Client: My target is the UPF0102 protein E6G48_01205 from Actinomycetota: MSEARQRLGRAAEALVADSLERRGMRIVARNARTSAVRGEIDLIALDGRALVFVEVKALRAGSVSGPERPAIAVGHRKRQRLRLLALAWLRDHDGSLPPHGALRFDVVGLRLDPGGRAIEWEHLREAC

My starting nanobody is: EVQLVESGGGLVQAGGSLRLSCVASGIGNIFIYAAWYRQPPGNERDWVATIFLRSTNYADSVKGRFTVSRDNAKNTLYLQMNSLEPEDTATYYCWDFLGAIWGQGTLVTVSS

Here is the predicted structure of the unmutated complex.
């Protein structure tokens, strides 16, 4: 993964985390890793009684390749992997989880201009 | 490939009890993280109860009255519903997290 794409991803995750907090959600973890499954979960947040696993997808403004909407970039295989990661994370934190009653998977897609400002924003609730 | 089939719904008077079952078929890790939801007539699906490993959680409206449990030998998730109220009238669905699948639902009607 190129350095420029890593910076794009980190900028997008920061914007999403800030937006979720302004909407009253609490960020529980960022870039969460698990003991049993390779990979990371971009954001984990609490939305009332729902524990939400959030995948963040970002595209640059003026990109001529990739999906028309950033949120569409999360395909079936990635969704299944996210569920495995989430389950592994839950097992790692059994006994220390925040109070919650339901799980949810969300996808947030952004398109960023060169200054890091989001010029497109789409939040798909229960997308996975 | 997993399929979920709910059963045990029916008509019951207020104050009564029902036990719902959700039987899973197929292969894989089933009911590690699982839940019951309900959809009252004309409304959206609401979360009812979750079971994860040995932990359970309940919506405030059913806490103390409903109990979720699991029998791994039978690949079955249960919802024991006691002290039923007319507001509990809904189609009840089981849900498996890893399989990302729902059952077809079982109707519970609670009359006054």
């Amino acid at each position: 993964m190129s350095e420029a794409r890593q910076r794009l991803g980190r900028a997008a995750e920061a914007l999403v985390a800030d937006s979720l907090e302004r909407r009253g959600m609490r960020i529980v973890a960022r870039n969460a890793r698990t003991s049993a499954v390779r990979g990371e979960i971009d954001l984990i947040a609490l939305d009332g009684r729902a524990l939400v696993f959030v995948e963040v997808k970002a595209l640059r403004a003026g990109s001529v390749s990739g999906p028309e909407r950033p949120a569409i970039a999360v395909g079936h295989r990635k969704r299944q992997r996210l569920r495995l990661l989430a389950l592994a994370w839950l097992r790692d934190h059994d006994g220390s989880l925040p109070p919650h009653g339901a799980l949810r998977f969300d996808v947030v897609g952004l398109r960023l201009d060169p200054g890091g400002r989001a010029i497109e924003w789409e939040h798909l609730r229960e997308a996975c | 490939e997993v399929q979920l089939v709910e059963s045990g719904g029916g008509l019951v008077q207020a104050g009564g009890s029902l036990r719902l079952s959700c039987v899973a078929s197929g292969i894989g890790n089933i009911f590690i993280y699982a839940a019951w939801y309900r959809q009252p007539p004309g409304n959206e699906r609401d979360w009812v109860a979750t079971i994860f490993l040995r932990s359970t959680n309940y919506a405030d409206s059913v806490k103390g009255r409903f109990t979720v449990s699991r029998d791994n030998a039978k690949n079955t998730l249960y919802l024991q519903m006691n002290s039923l109220e007319p507001e509990d009238t809904a189609t009840y669905y089981c849900w498996d997290f890893l399989g990302a699948i729902w059952g077809q639902g079982t109707l519970v009607t609670v009359s006054s």

Where does it sit?

Consultant: It covers a helical stretch of the target, including Arg83, Leu87, Leu90, Arg91 and Asp94, and the neighbouring loop and strand from His100 to Phe105. These structures are computed, so every binding effect is a prediction, not a measurement. Numbering runs sequentially along each chain, without an antibody scheme.

Client: What does Trp95Ile/Leu98Ile do in CDR3?

Consultant: Trp95 grazes target Arg83, and Leu98 rests against target Leu84. The candidate ranks far worse than the start and has no reliable pose. With so little target contact, Trp95 may matter by supporting its own loop.

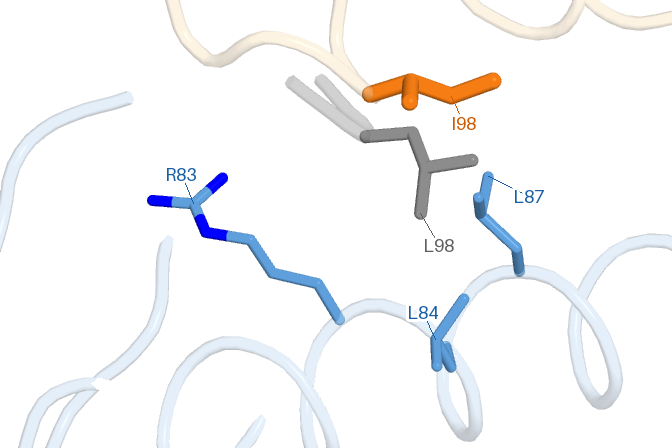
Leu98Ile is shown near target Arg83, Leu84 and Leu87, with the old side chain gray, the new one orange and the target blue. Each close-up shows one of several predicted models, with close polar atoms joined by dashes; the discussion ignores those that don't recur across predictions.

Client: And Leu53Arg/Asn57Arg in CDR2?

Consultant: Leu53 touches target Asp94, while Asn57 hydrogen-bonds to the target's His100 backbone. This pair is predicted to bind better and becomes the running best. Arg53 forms a salt bridge with Asp94, and Arg57 lies against His100. Pairing with the acid may outweigh repulsion from nearby target Arg91.

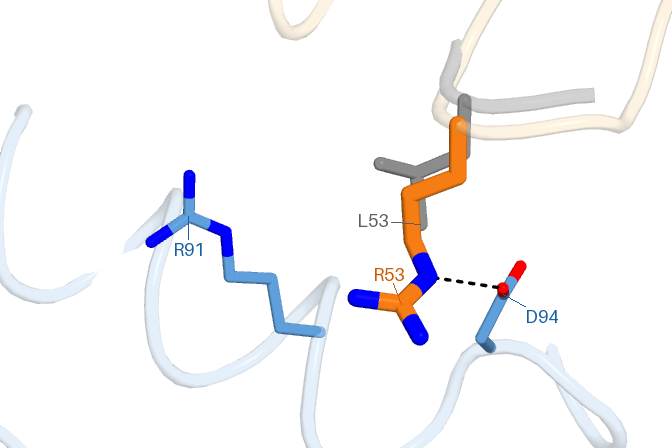
Leu53Arg appears beside target Arg91 and Asp94.

Client: What about Trp95Glu/Leu98Glu?

Consultant: Trp95 now touches target Leu103, and Leu98 meets target Arg83, Leu84 and Leu87. The predicted loss is large. Glu95 makes no lasting contact, while Glu98 sits against the leucines, probably a costly place for a charge.

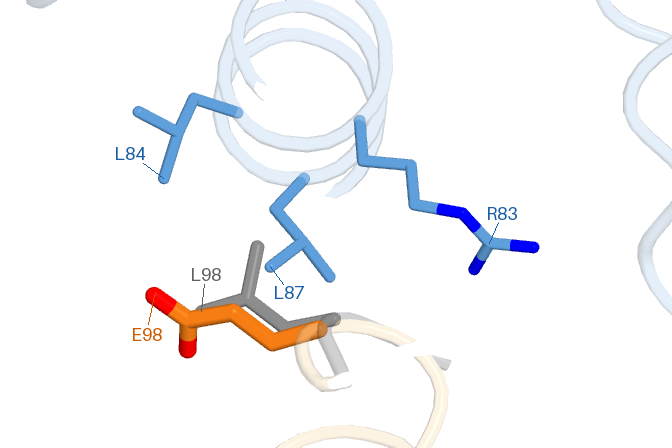
Leu98Glu is drawn with target Arg83, Leu84 and Leu87.

Client: How does Phe52Asp/Arg53Tyr fare?

Consultant: Phe52 covers target Leu90, Arg91 and Asp94, beside Arg53's salt bridge. The candidate ranks worse. Tyr53 leans on Arg91, but the bridge is gone and Asp52 approaches Asp94, suggesting both lost packing and charge repulsion.

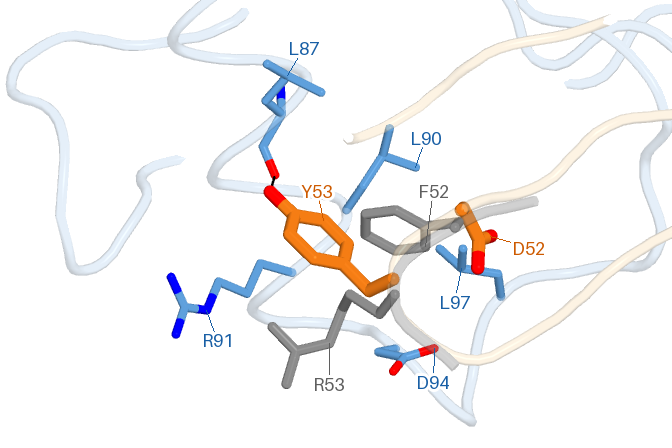
Phe52Asp/Arg53Tyr is shown with target Leu90, Arg91 and Asp94.

Client: And Ile32Asp/Tyr33Asn in CDR1?

Consultant: Ile32 touches target Leu87; Tyr33 contacts target Leu90 and Leu103 and hydrogen-bonds to His100. These mutations are predicted to destabilize the complex greatly. No dependable pose emerges, perhaps because polar replacements suit this leucine patch poorly.

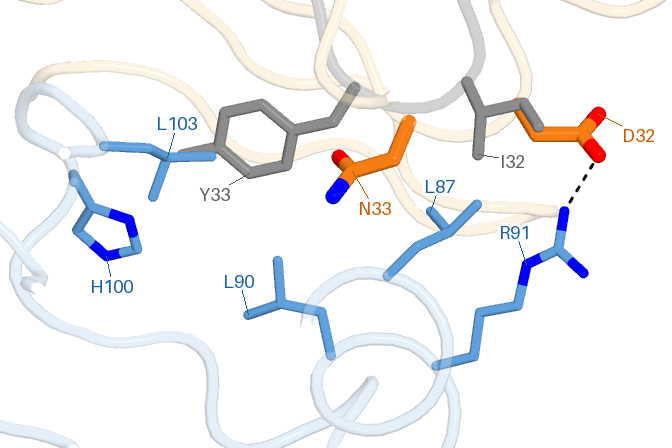
Ile32Asp/Tyr33Asn appears with target Leu87, Leu90, His100 and Leu103.

Client: What happens with Thr50Arg/Ala100Gln?

Consultant: Thr50 in CDR2 hydrogen-bonds to the target's Gly101 backbone, and Ala100 in CDR3 touches target Arg83. Binding is predicted to be weaker. Gln100 adds contact with target Cys128, but Arg50 only brushes the target loop. Losing threonine's hydrogen bond may contribute.

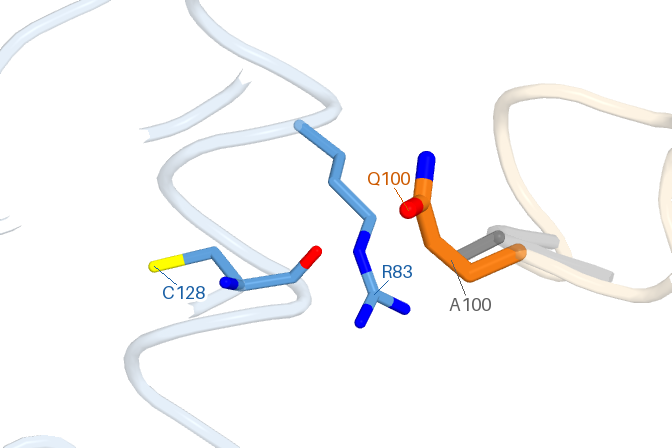
Ala100Gln is drawn beside target Arg83 and Cys128.

Client: How about Arg53Lys/Leu98Ile?

Consultant: Arg53 pairs with target Asp94, and Leu98 contacts target Arg83, Leu84 and Leu87. This is a predicted loss. Lys53 keeps the salt bridge, while Ile98 keeps a backbone hydrogen bond to Arg83 but nestles only against Leu87. Packing seems poorer in this combination, though either mutation could be responsible.

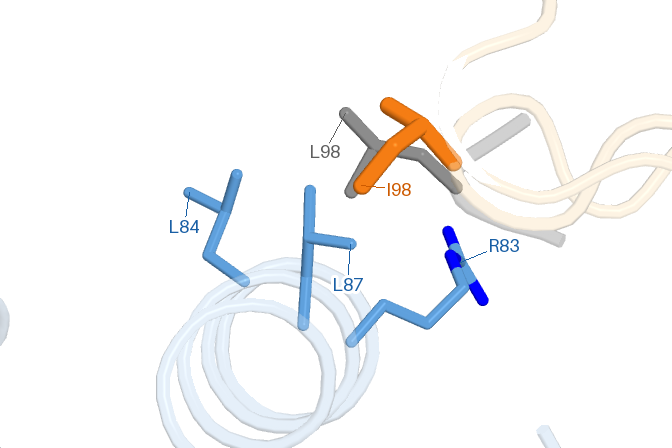
Leu98Ile appears with target Arg83, Leu84 and Leu87.

Client: And Tyr33Asn/Arg57Ser?

Consultant: Both original residues contact target His100, and Tyr33 also meets target Leu90 and Leu103. The candidate ranks far worse, with no trustworthy placement. Shortening both side chains may remove too much support around His100.

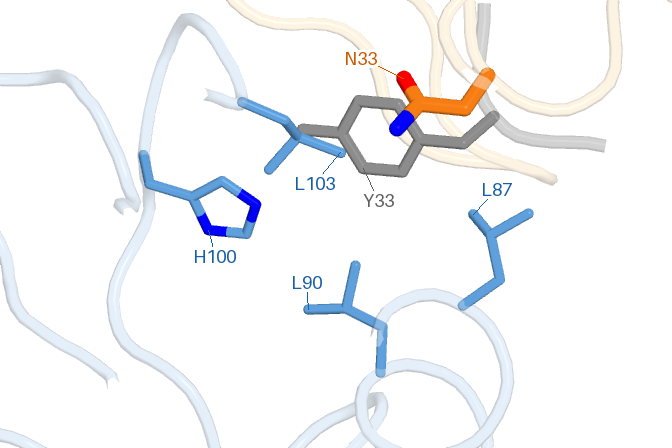
Tyr33Asn is shown among target Leu87, Leu90, His100 and Leu103.

Client: What does Ser55Gly/Arg57Trp do?

Consultant: In CDR2, Ser55 skims target Asp94 and Arg57 rests on target His100. The pair is predicted to bind worse. Trp57 still touches His100 and Gly55 has no stable contact, so the contacts explain little. Lost positive charge or a looser loop could matter.

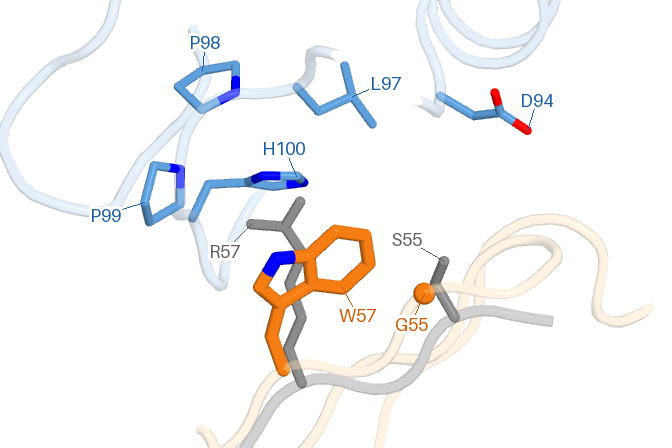
Ser55Gly/Arg57Trp is drawn near target Asp94 and His100.

Client: And Phe97Trp/Gly99Arg in CDR3?

Consultant: Phe97 sits against target Arg83, Ala86 and Leu103, while Gly99 has no consistent partner. The mutations are predicted to stabilize the complex, and both join the running best. Trp97 additionally reaches target Phe53 and Arg104 and hydrogen-bonds to the Arg83 backbone. Its larger ring, with an NH donor, is a plausible cause, since Arg99 finds no steady partner, but the effects are not separated.

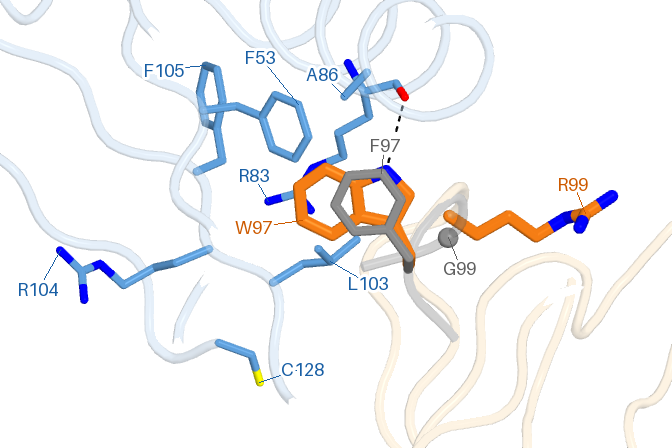
Phe97Trp/Gly99Arg appears with target Phe53, Arg83, Leu103 and Arg104.

Client: What about Tyr33His/Arg99Asp?

Consultant: Tyr33 still contacts target Leu90, Leu103 and His100; Arg99 remains unengaged. A large predicted loss follows, without a reliable pose. A more polar ring by the leucines, the charge reversal, or both might be responsible.

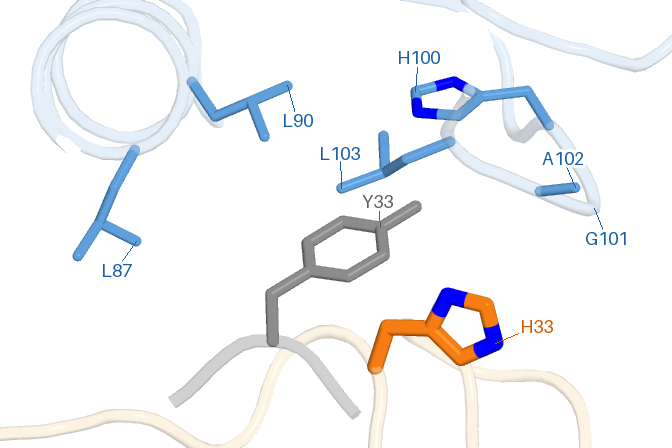
Tyr33His is shown with target Leu90, His100 and Leu103.

Client: How does Ser55Gly/Arg57Asp compare?

Consultant: Ser55 lightly touches target Asp94, and Arg57 lies on target His100. This candidate is predicted to bind far more weakly. Its placement is uncertain, but an acid may be unwelcome in a loop facing Asp94.

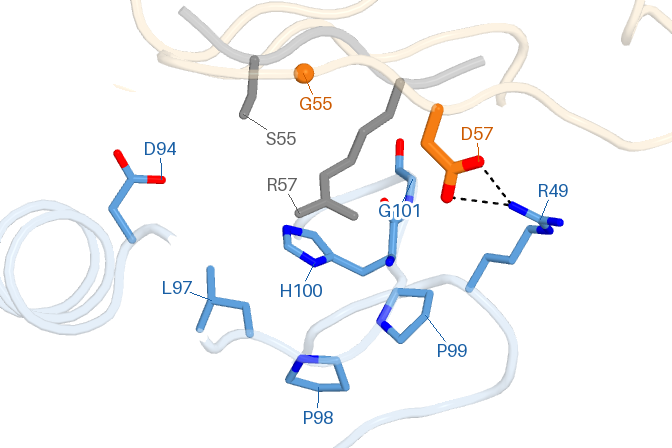
Ser55Gly/Arg57Asp is drawn with target Arg49, Asp94 and His100.

Client: And Arg57Asp/Trp97Phe?

Consultant: Arg57 touches target His100, while Trp97 spans target Phe53, Arg83, Ala86, Leu103 and Arg104. The pair ranks far worse. Asp57 gains a salt bridge to target Arg49, apparently too little compensation: its His100 contact is gone, and Phe97 lacks tryptophan's reach and side-chain hydrogen bond.

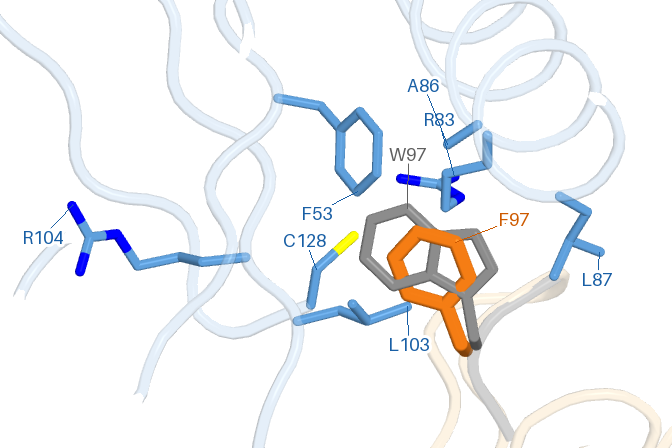
Trp97Phe appears among target Phe53, Arg83, Leu103 and Arg104.

Client: What happens with Ile32Arg/Leu98Ile?

Consultant: Both original residues touch target Leu87, and Leu98 also meets target Leu84. The candidate is predicted to bind more tightly and becomes the running best. Arg32 only grazes those leucines, while Ile98 contacts both and target Arg83. Binder Tyr33 and Phe52 gain contact with Leu87, although Tyr33 loses its hydrogen bond. Since Leu98Ile also appears in losing pairs, the gain may reflect the wider interface resettling.

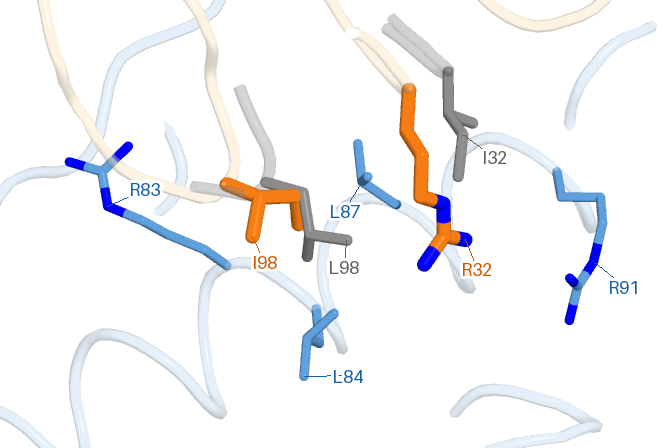
Ile32Arg/Leu98Ile is shown with target Arg83, Leu84, Leu87 and Arg91.

Client: How about Trp97Tyr/Ala100Leu?

Consultant: Trp97 is lodged between the target's helix and strands, hydrogen-bonded to target Arg83, which Ala100 just brushes. The predicted loss is large, and no convincing pose remains. Tyrosine may fill that space poorly, or leucine may crowd its edge.

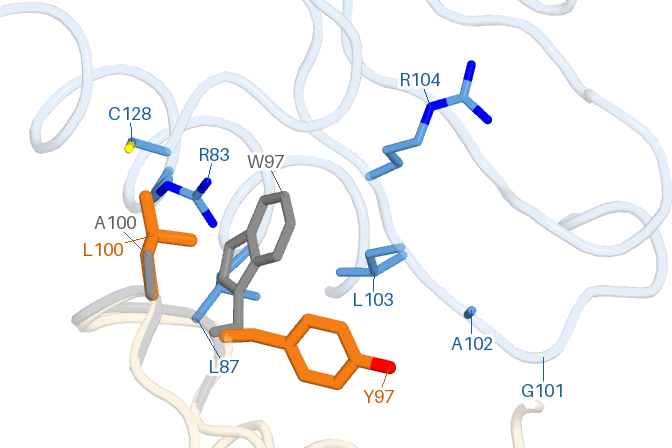
Trp97Tyr/Ala100Leu is overlaid on the earlier pose near target Arg83, Leu103 and Cys128.

Client: And Tyr33Asn/Arg57Tyr?

Consultant: Tyr33 contacts target Leu87, Leu90 and Leu103; Arg57 touches target His100 and hydrogen-bonds to its backbone. The pair is predicted to bind far worse. Without a dependable pose, I can only suspect the polar asparagine and the loss of arginine's interactions.

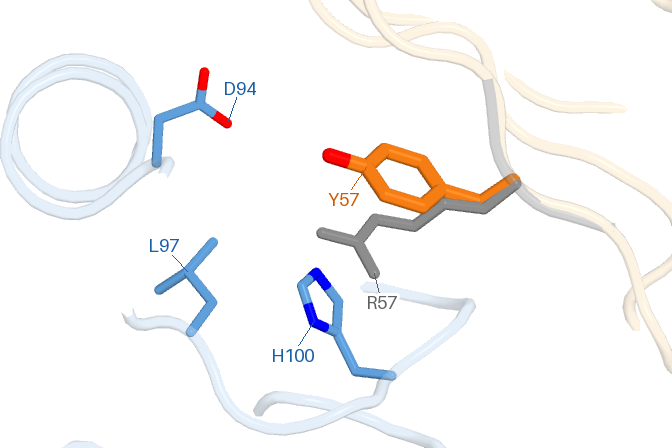
Arg57Tyr is overlaid on the earlier pose beside target Asp94, Leu97 and His100.

Client: What does Arg53Gln/Tyr58Ala do?

Consultant: Arg53 now leans on target Arg91, and Tyr58 in CDR2 grazes target Arg49. The ranking is essentially unchanged, so the running best stays. Gln53 touches and hydrogen-bonds to Arg91, while Ala58 makes no lasting contact. Neither original side chain seems essential here.

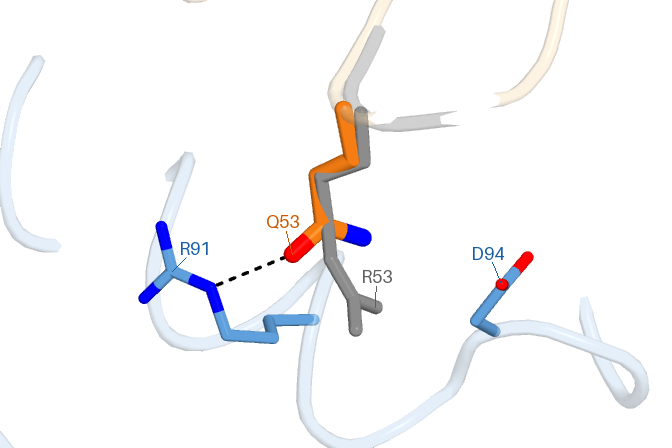
Arg53Gln is drawn with target Arg91 and Asp94.

Client: What about Tyr33Ala/Trp97Arg?

Consultant: Tyr33 covers the target's leucine patch, and Trp97 fills the adjoining space by target Phe53, Arg83 and Phe105. These mutations are predicted to destabilize the complex severely, leaving its pose unresolved. Arginine would probably bury a charge in mostly nonpolar surroundings, near the like-charged Arg83.

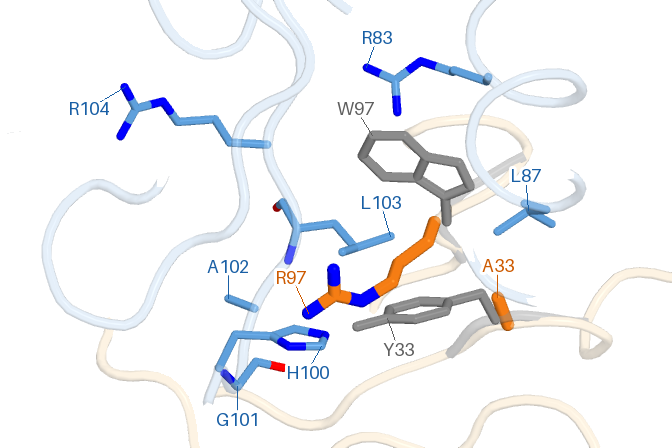
Tyr33Ala/Trp97Arg is overlaid on the earlier pose with target Arg83, Leu87 and Leu103.

Client: And Tyr33Ala/Tyr58Phe?

Consultant: Tyr33 meets target Leu87, Leu90 and Leu103, and Tyr58 skims target Arg49. This is a predicted gain and the new running best. Ala33 retains only Leu87, and Phe58 still just brushes Arg49. Elsewhere, salt bridges form from binder Arg57 to target Asp94 and from binder Asp60 to target Arg49, while binder Trp47 loses a hydrogen bond. A small nonpolar residue may let the nanobody settle differently. The result also points to Trp97Arg as the previous candidate's likelier problem.

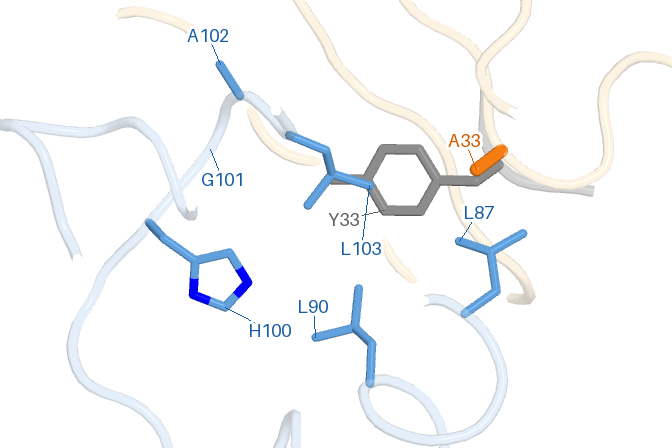
Tyr33Ala appears with target Leu87, Leu90 and Leu103.

Client: Which design is best overall?

Consultant: That candidate, which has a confidently modelled interface and ranks far better than the start: EVQLVESGGGLVQAGGSLRLSCVASGIGNIFRAAAWYRQPPGNERDWVATIFRRSTRFADSVKGRFTVSRDNAKNTLYLQMNSLEPEDTATYYCWDWIRAIWGQGTLVTVSS

It carries Ile32Arg/Tyr33Ala/Leu53Arg/Asn57Arg/Tyr58Phe/Phe97Trp/Leu98Ile/Gly99Arg.

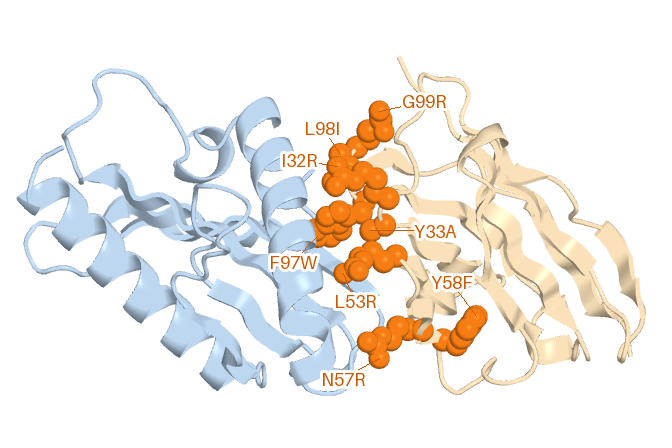
The whole final complex shows the target in pale blue and the binder in pale orange, with side chains that differ from the start as orange spheres.

Client: What does this target want from a binder?

Consultant: The predictions favor a hydrophobic CDR3 anchor: tryptophan at 97, between helix and strands and hydrogen-bonded to the target's Arg83 backbone, with isoleucine or leucine at 98 against target Leu84 and Leu87. In CDR2 they favor Phe52 on the helix, Thr50 bonded to the target's Gly101 backbone, and Arg57 reaching target His100 and Asp94. Binder position 53 accepts arginine or glutamine, and 33 accepts alanine as well as tyrosine.

They disfavor acids at binder positions 32, 52, 57 and 98, asparagine or histidine at 33, and replacing Trp95, Trp97 or Arg57. Because the mutations come in pairs, each single-position preference remains an inference.